# Side-chain swaps in a minibinder against a DUF2383 domain

A binder for this site must cover leucine and phenylalanine side chains while accommodating the acidic and basic groups around them. Burying nonpolar surface releases ordered water, whereas burying a charge is costly unless it finds a partner. The target was a DUF2383 domain-containing protein from unclassified Candidatus Omnitrophota, and the binder had 69 residues. All structures and outcomes described here were computed rather than measured.

Target sequence: MNKEFNDNELNLIRRYLVWCYKTTKEDLDRIDRYFTQFTVDSHLLESLKKEKVFKSDMKYKDAVKQFEQYMHEKIDKARQKKFVDNKEELNTEYVYLQNRMVAIENTISKLLGEEMLKEIVRLYEEEMTVRILQAREH

Starting binder: MSIFSAEFLEGVIEVIDRRIDKLKKILKDNKGLSSFERRRITNAVRYLYDIRAVVKELLKEAKKEEEEE

Backbone model:
């Protein structure tokens, strides 16, 4: 009678808070990708420029330069425009989600314990890694 | 159109695939990566797959044009 929550209630609370953590974190990760995608773009271009078969053949040197311009005009500009057009909304949503994440983590720690929070975070990161390792391999 | 030859685009895809494989190997082989490092690598793989899809569509168009000529 004096317990705040029985085992069934704690299990329901845990499932709900895990769901809150995962959905909030996925949205934060989505927005964070908009902030970081230009760094990823430059790595591919550097790899193409360093590729030996492309460096030693003059027709491929021109093709790599044309591909660089194509990426800039068709891919990076489209992504930049989407980010710029939504910048204030994205910033507002990001701050909201960061505050929501702090509240969710604090609630998990207080109700379920710090070790449970660490486990939830670990399992999320493992799930994301598995998704990436399995993506487009077939 | 003829922006890029099929041969060149196949080469670009090969470079993309080697880079994806290298990043995935880092994720698989390095259990001690921080969350920040892991996220940077997974984001890089996602971006590379997005670019790969664009290049594959260009390749499909280039092969179609070369067959019709």
């Amino acid at each position: 009678m004096n317990k705040e929550f029985n085992d069934n209630e704690l299990n329901l609370i845990r499932r709900y808070l895990v769901w809150c953590y995962k959905t909030t974190k996925e949205d934060l990760d989505r927005i964070d990708r908009y902030f970081t995608q230009f760094t990823v773009d430059s790595h591919l271009l550097e790899s193409l420029k360093k590729e030996k078969v492309f460096k030693s053949d003059m027709k491929y040197k021109d093709a790599v330069k044309q591909f660089e311009q194509y990426m800039h005009e068709k891919i990076d500009k489209a992504r930049q425009k989407k980010f710029v057009d939504n910048k204030e909304e994205l910033n507002t949503e990001y701050v909201y989600l960061q505050n929501r994440m702090v509240a969710i983590e604090n609630t998990i720690s207080k109700l379920l314990g710090e070790e449970m929070l660490k486990e939830i975070v670990r399992l999320y990161e493992e799930e994301m890694t598995v998704r990436i390792l399995q993506a487009r391999e077939h | 159109m003829s922006i890029f030859s099929a041969e060149f685009l196949e080469g670009v895809i090969e470079v993309i695939d080697r880079r994806i494989d290298k990043l995935k190997k880092i994720l698989k082989d390095n259990k001690g990566l921080s969350s920040f490092e892991r996220r940077r690598i997974t984001n890089a793989v996602r971006y590379l797959y997005d670019i790969r899809a664009v290049v594959k569509e260009l390749l499909k168009e280039a092969k179609k044009e070369e067959e019709e000529e």

In the starting model, the binder's first helix lay against target Leu44, Leu48, Phe54 and Phe67, and its second ran past target Ile132, Arg33, Arg79 and Tyr70. Each mutant was made from the best design so far, called the parent. Swaps always refer to the binder.

## A44S/R46Y/Y47E

As a result of A44S/R46Y/Y47E, predicted affinity held, and the parent was kept. On the second helix, Tyr46 preserved the packing against target Arg33 and Ile132 while removing a positive charge beside that arginine. Glu47 traded the tyrosine's hydrogen bond to target Asp41 for a salt bridge with target Arg79, and Ser44 found no stable partner. Gains and losses may have cancelled.

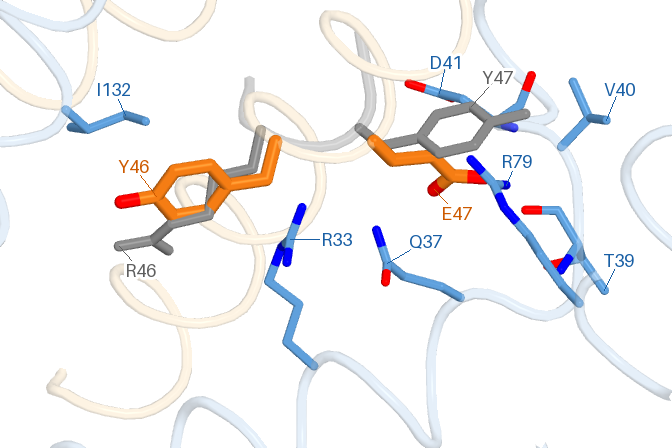
Y47E and R46Y near target Arg33, Asp41, Arg79 and Ile132, with old side chains in gray, new ones in orange and target residues in blue. In every panel, a dashed line is a polar contact in that particular model; the description keeps to bonds found in a majority of the models.

## R19N/V45M/I51D

Compared with the parent, R19N/V45M/I51D produced looser predicted binding and was discarded. Ile51 had packed against target Leu44 and Ile75. Asp51 brought a carboxylate into this nonpolar area and close to target Asp41, plausibly incurring both desolvation and repulsion. Met45 also lost target Ile132, and Asn19, on the first helix, only grazed target His43.

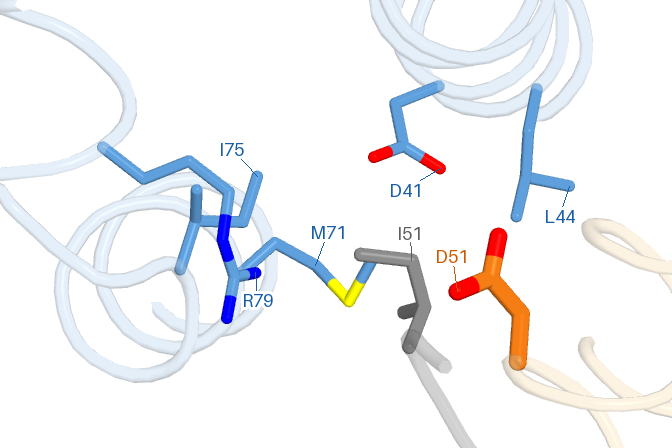
I51D among target Asp41, Leu44, Met71 and Ile75.

## V12I/L48A

The predicted effect of V12I/L48A on binding was detrimental, so the parent stayed. In the first helix, Ile12 kept the valine's contacts with target Leu48 and Phe67 and added Phe54. Neither leucine nor alanine at binder position 48 engaged the target steadily. Binder Tyr47 lost its hydrogen bond to target Asp41, but the contacts do not clearly explain the decline.

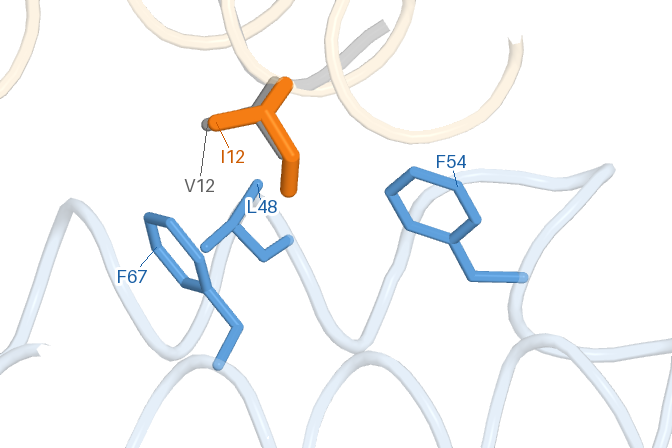
V12I beside target Leu48, Phe54 and Phe67.

## K28R/R46E/Y47A

As a result of K28R/R46E/Y47A, predicted affinity increased, and this mutant became the parent. Arg28 reached target Leu133, which the lysine had not. Glu46 still packed against target Arg33 and Ile132, now without like-charge repulsion. Ala47 gave up target Asp41 and Arg79 but formed a backbone hydrogen bond to target Gln37. Charge relief could not be assigned the credit, since it had also occurred with Tyr46 without a net gain.

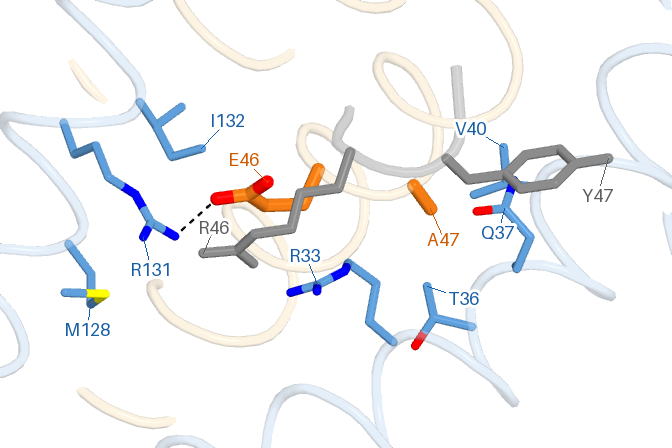
Y47A and R46E near target Arg33, Gln37, Val40 and Ile132.

## I51W/L58M

Relative to the new parent, I51W/L58M gave looser predicted binding and was dropped. Trp51 hydrogen-bonded to target Asp41 and packed against target Leu44 and Met71, but lost Ile75. Met58 added target Phe67 to the existing contact with Tyr70. Binder Ala47 and Val54 both lost contacts, suggesting that the bulky indole disturbed the seating of the second helix.

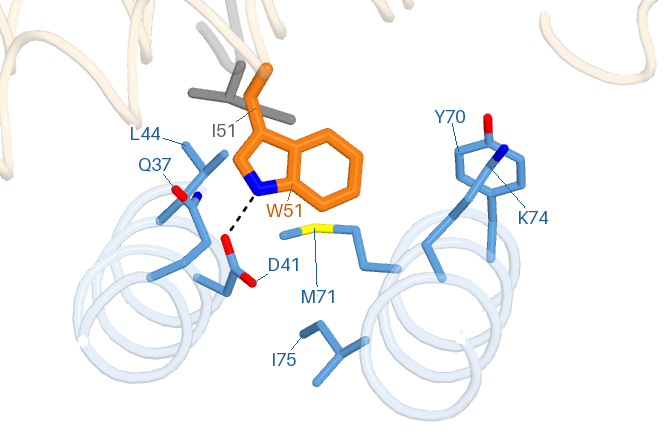
I51W among target Asp41, Leu44, Met71 and Ile75.

## V12E/E46R

The predicted effect of V12E/E46R was strongly detrimental, and neither swap was kept. The complex could not be modelled with confidence, so the new contacts were unknown. Val12 had rested on target Leu48 and Phe67, where a carboxylate would probably be costly to bury. Arg46 restored a positive charge at the position facing target Arg33, although the starting design had accommodated that arginine.

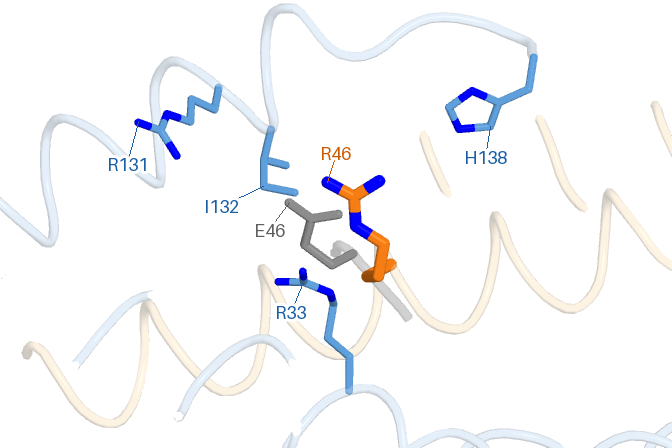
E46R with target Arg33, Arg131, Ile132 and His138.

## T42V/L48M/D50L

With T42V/L48M/D50L, predicted affinity held, leaving the parent in place. Val42 packed against target Ile132 as the similarly shaped threonine had, and Met48 maintained the leucine's contact with target Val40. Asp50 had only brushed target Gln37 and Arg79 in this parent, so there was perhaps little for Leu50 to lose.

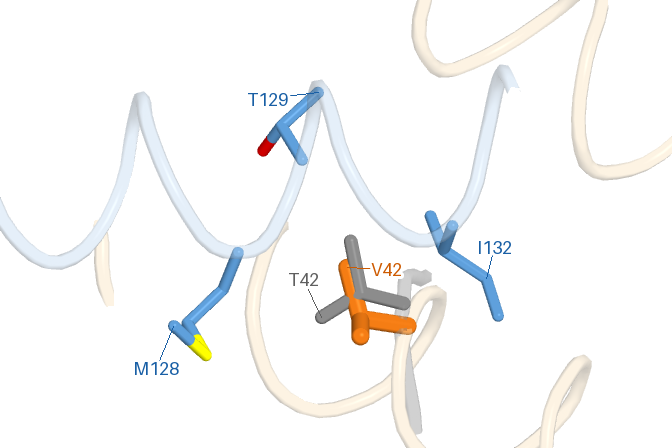
T42V beside target Met128, Thr129 and Ile132.

## V15E/V55L/L58I

Compared with the parent, V15E/V55L/L58I produced far looser predicted binding and was rejected. No reliable binding geometry emerged. Val15 had packed against target Leu44, Leu48 and Glu51, so a glutamate there would have faced two leucines and a like charge. That was a plausible cause, but the other swaps also reshaped side chains that had contacted target Phe67 and Tyr70.

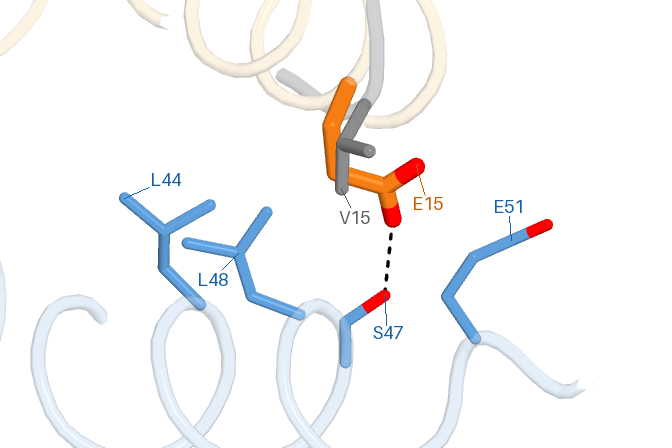
V15E with target Leu44, Ser47, Leu48 and Glu51.

## T42I/V45I/A47K

The effect of T42I/V45I/A47K on modelled binding was detrimental, and the parent was retained. Ile42 extended its packing from target Ile132 to Met128 and Thr129, while Ile45 stayed on Ile132. Lys47 replaced the alanine's contacts with a hydrogen bond to the backbone of target Thr36. Binder Lys24, Arg28 and Glu46 lost contacts around target Ile132 and Leu133, so the added bulk may have displaced neighboring interactions.

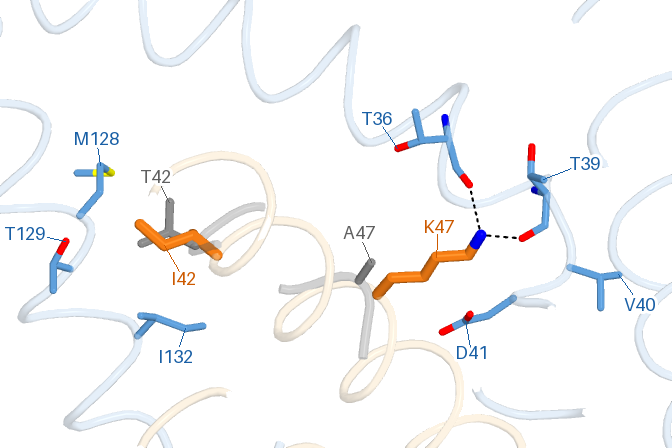
A47K and T42I near target Thr36, Val40, Met128, Thr129 and Ile132.

## V12L/K24E/L58K

As a result of V12L/K24E/L58K, predicted affinity fell sharply, and the mutant was set aside. Its placement on the target was too uncertain to assign contacts. Lys24 had hydrogen-bonded to the backbone of target Ile132 and Ala135, and glutamate cannot normally donate such bonds. Lys58 introduced charge where leucine had packed against target Tyr70, and Leu12 enlarged the side chain facing target Leu48 and Phe67. Any of these could have contributed.

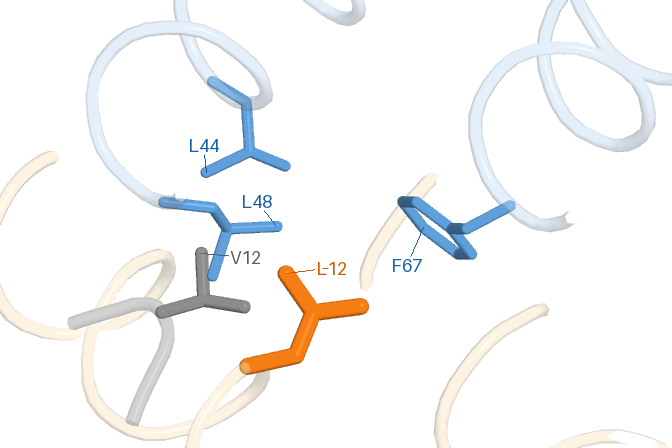
V12L with target Leu44, Leu48 and Phe67.

## A44T/Y49W

Against the parent, A44T/Y49W produced tighter predicted binding, and both swaps were carried forward. Thr44 packed against target Val40, which alanine had only skimmed. Trp49 kept the tyrosine's contact with target Ala135 and also reached Ile132, as did binder Lys24. Both larger side chains appeared to fill available space, though their contributions were not separated.

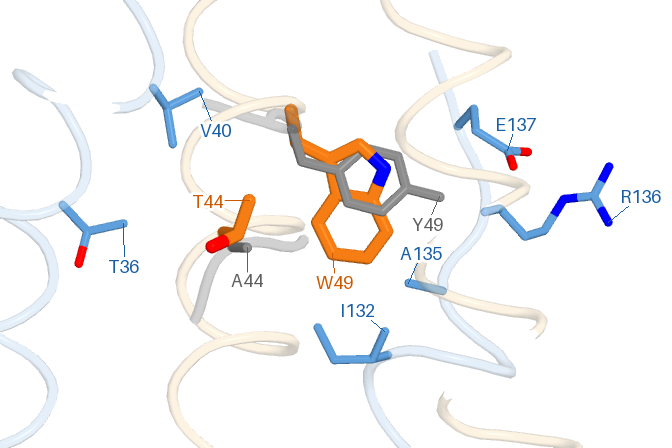
Y49W and A44T near target Val40, Ile132 and Ala135.

## E7A/N43D/A47N

The predicted effect of E7A/N43D/A47N was detrimental, and the parent was unchanged. Ala7, early in the first helix, lost the hydrogen bond and packing with target Tyr60. Asp43 left target Arg33 despite their complementary charges. Asn47 exchanged contacts with target Gln37 and Val40 for a hydrogen bond to the backbone of target Thr39. Binder Phe8 and Val12 also lost target Phe54, and together these losses may have outweighed a new salt bridge between binder Asp50 and target Arg33.

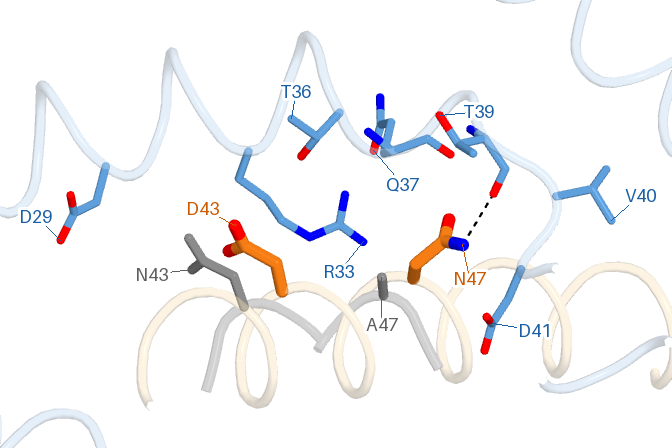
A47N and N43D near target Arg33, Gln37, Thr39 and Val40.

## V12A/V15L/A47D

As a result of V12A/V15L/A47D, predicted affinity increased, making this mutant the parent. Ala12 largely withdrew from target Leu48, Phe54 and Phe67, while Leu15, one turn along, packed against target Ser47, Leu48 and Phe54. The smaller residue may have made room for the larger. Asp47 replaced the alanine's contacts with salt bridges to target Arg33 and Arg79 and packing against target Phe38. Binder Arg19 also paired with target Asp41, although binder Glu7 and Arg18 lost polar contacts. No single swap could be credited.

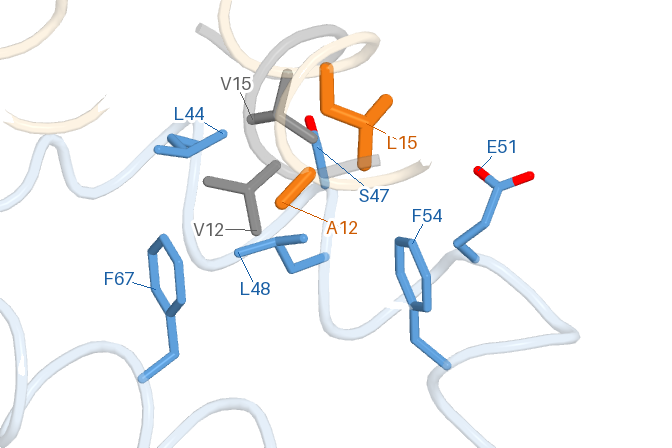
V15L and V12A beside target Ser47, Leu48, Phe54 and Phe67.

## V55T/K56R

Compared with this parent, V55T/K56R produced about equivalent predicted binding and was not adopted. Late in the second helix, the more polar Thr55 loosened the contact with target Phe67, while binder Ala12 moved onto that ring. Arg56 traded a salt bridge with target Glu137 for a hydrogen bond to the backbone of target His138. These exchanges may have balanced.

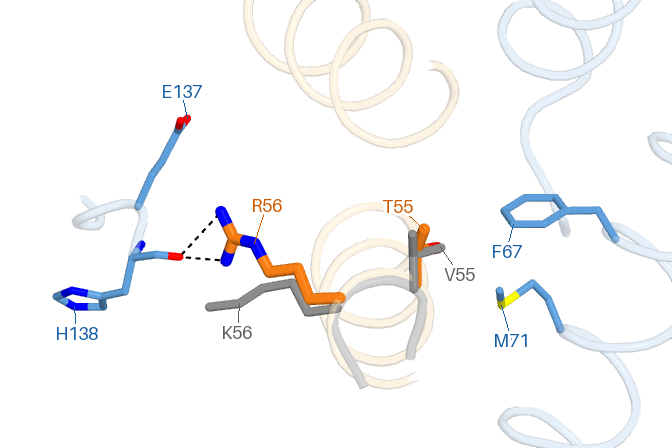
V55T and K56R near target Phe67, Met71, Glu137 and His138.

## R19S/D47S/V55I

The effect of R19S/D47S/V55I on predicted binding was strongly detrimental, so the parent stayed. Ser19 lost target His43 and the salt bridge to Asp41. Ser47 lost the bridges to target Arg33 and Arg79 and contacted target Gln37 and Val40 instead. Ile55 remained on target Phe67, but the binder shifted as a whole, consistent with the lost charge pairs having helped to position it.

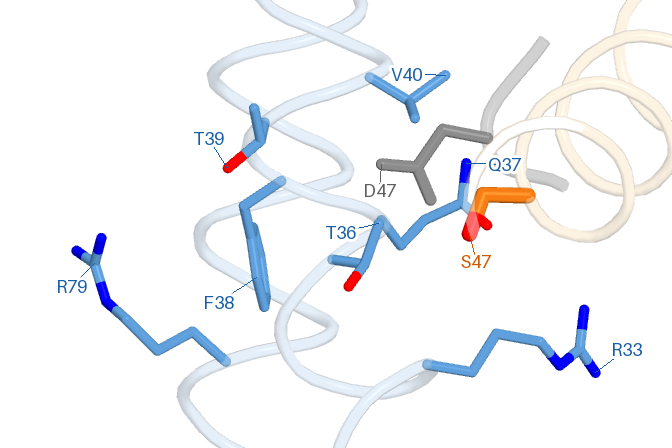
D47S with target Arg33, Gln37, Val40 and Arg79.

## A12F/R38Q

With A12F/R38Q, predicted affinity decreased steeply, and the parent was kept. Gln38 preserved the arginine's hydrogen bond to target Thr129. Phe12 packed against target Leu44, Leu48 and Phe67, much more extensively than alanine had, but binder Phe4, Phe8 and Leu15 lost target Gln66, Ala63 and Leu48, respectively. The ring probably crowded its neighbors, though the loss of charge at binder position 38 could not be excluded as a cause.

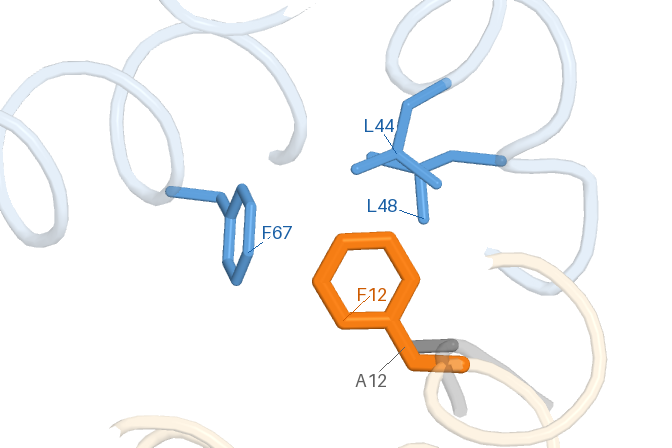
A12F among target Leu44, Leu48 and Phe67.

## The best design

The best design was the V12A/V15L/A47D mutant, which differed from the start by V12A/V15L/K28R/A44T/R46E/Y47D/Y49W. Its interface was modelled confidently, and its predicted binding was far better than the starting binder's.

Final binder: MSIFSAEFLEGAIELIDRRIDKLKKILRDNKGLSSFERRRITNTVEDLWDIRAVVKELLKEAKKEEEEE

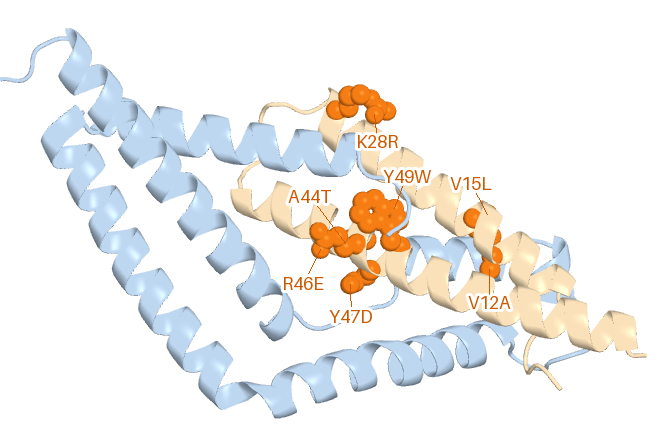
The final complex, with the target in pale blue, the binder in pale orange and side chains that differ from the start as orange spheres.

## What the predictions favored

The predictions favored closely fitted nonpolar side chains over the target's hydrophobic face. Binder Phe4, Phe8 and Leu15 covered target Leu48, Phe54 and Phe67, while binder Ile51, Val54 and Leu58 covered target Tyr70, Met71 and Ile75. Binder position 12 did best as alanine alongside Leu15. Every mutant that enlarged it fared worse, though each carried other swaps.

At the polar region, the models favored complementary charges: binder Glu46 and Asp47 facing target Arg33 and Arg79, and binder Arg19 facing target Asp41. Near target Ile132 and Ala135, they favored a broad aromatic side chain at binder position 49 and a backbone hydrogen-bond donor at 24.

The combinations to avoid, by these predictions, included those placing acids at binder positions 12, 15, 24 or 51, adding large rings at 12 or 51, or removing the charge pairs at 19 and 47 together.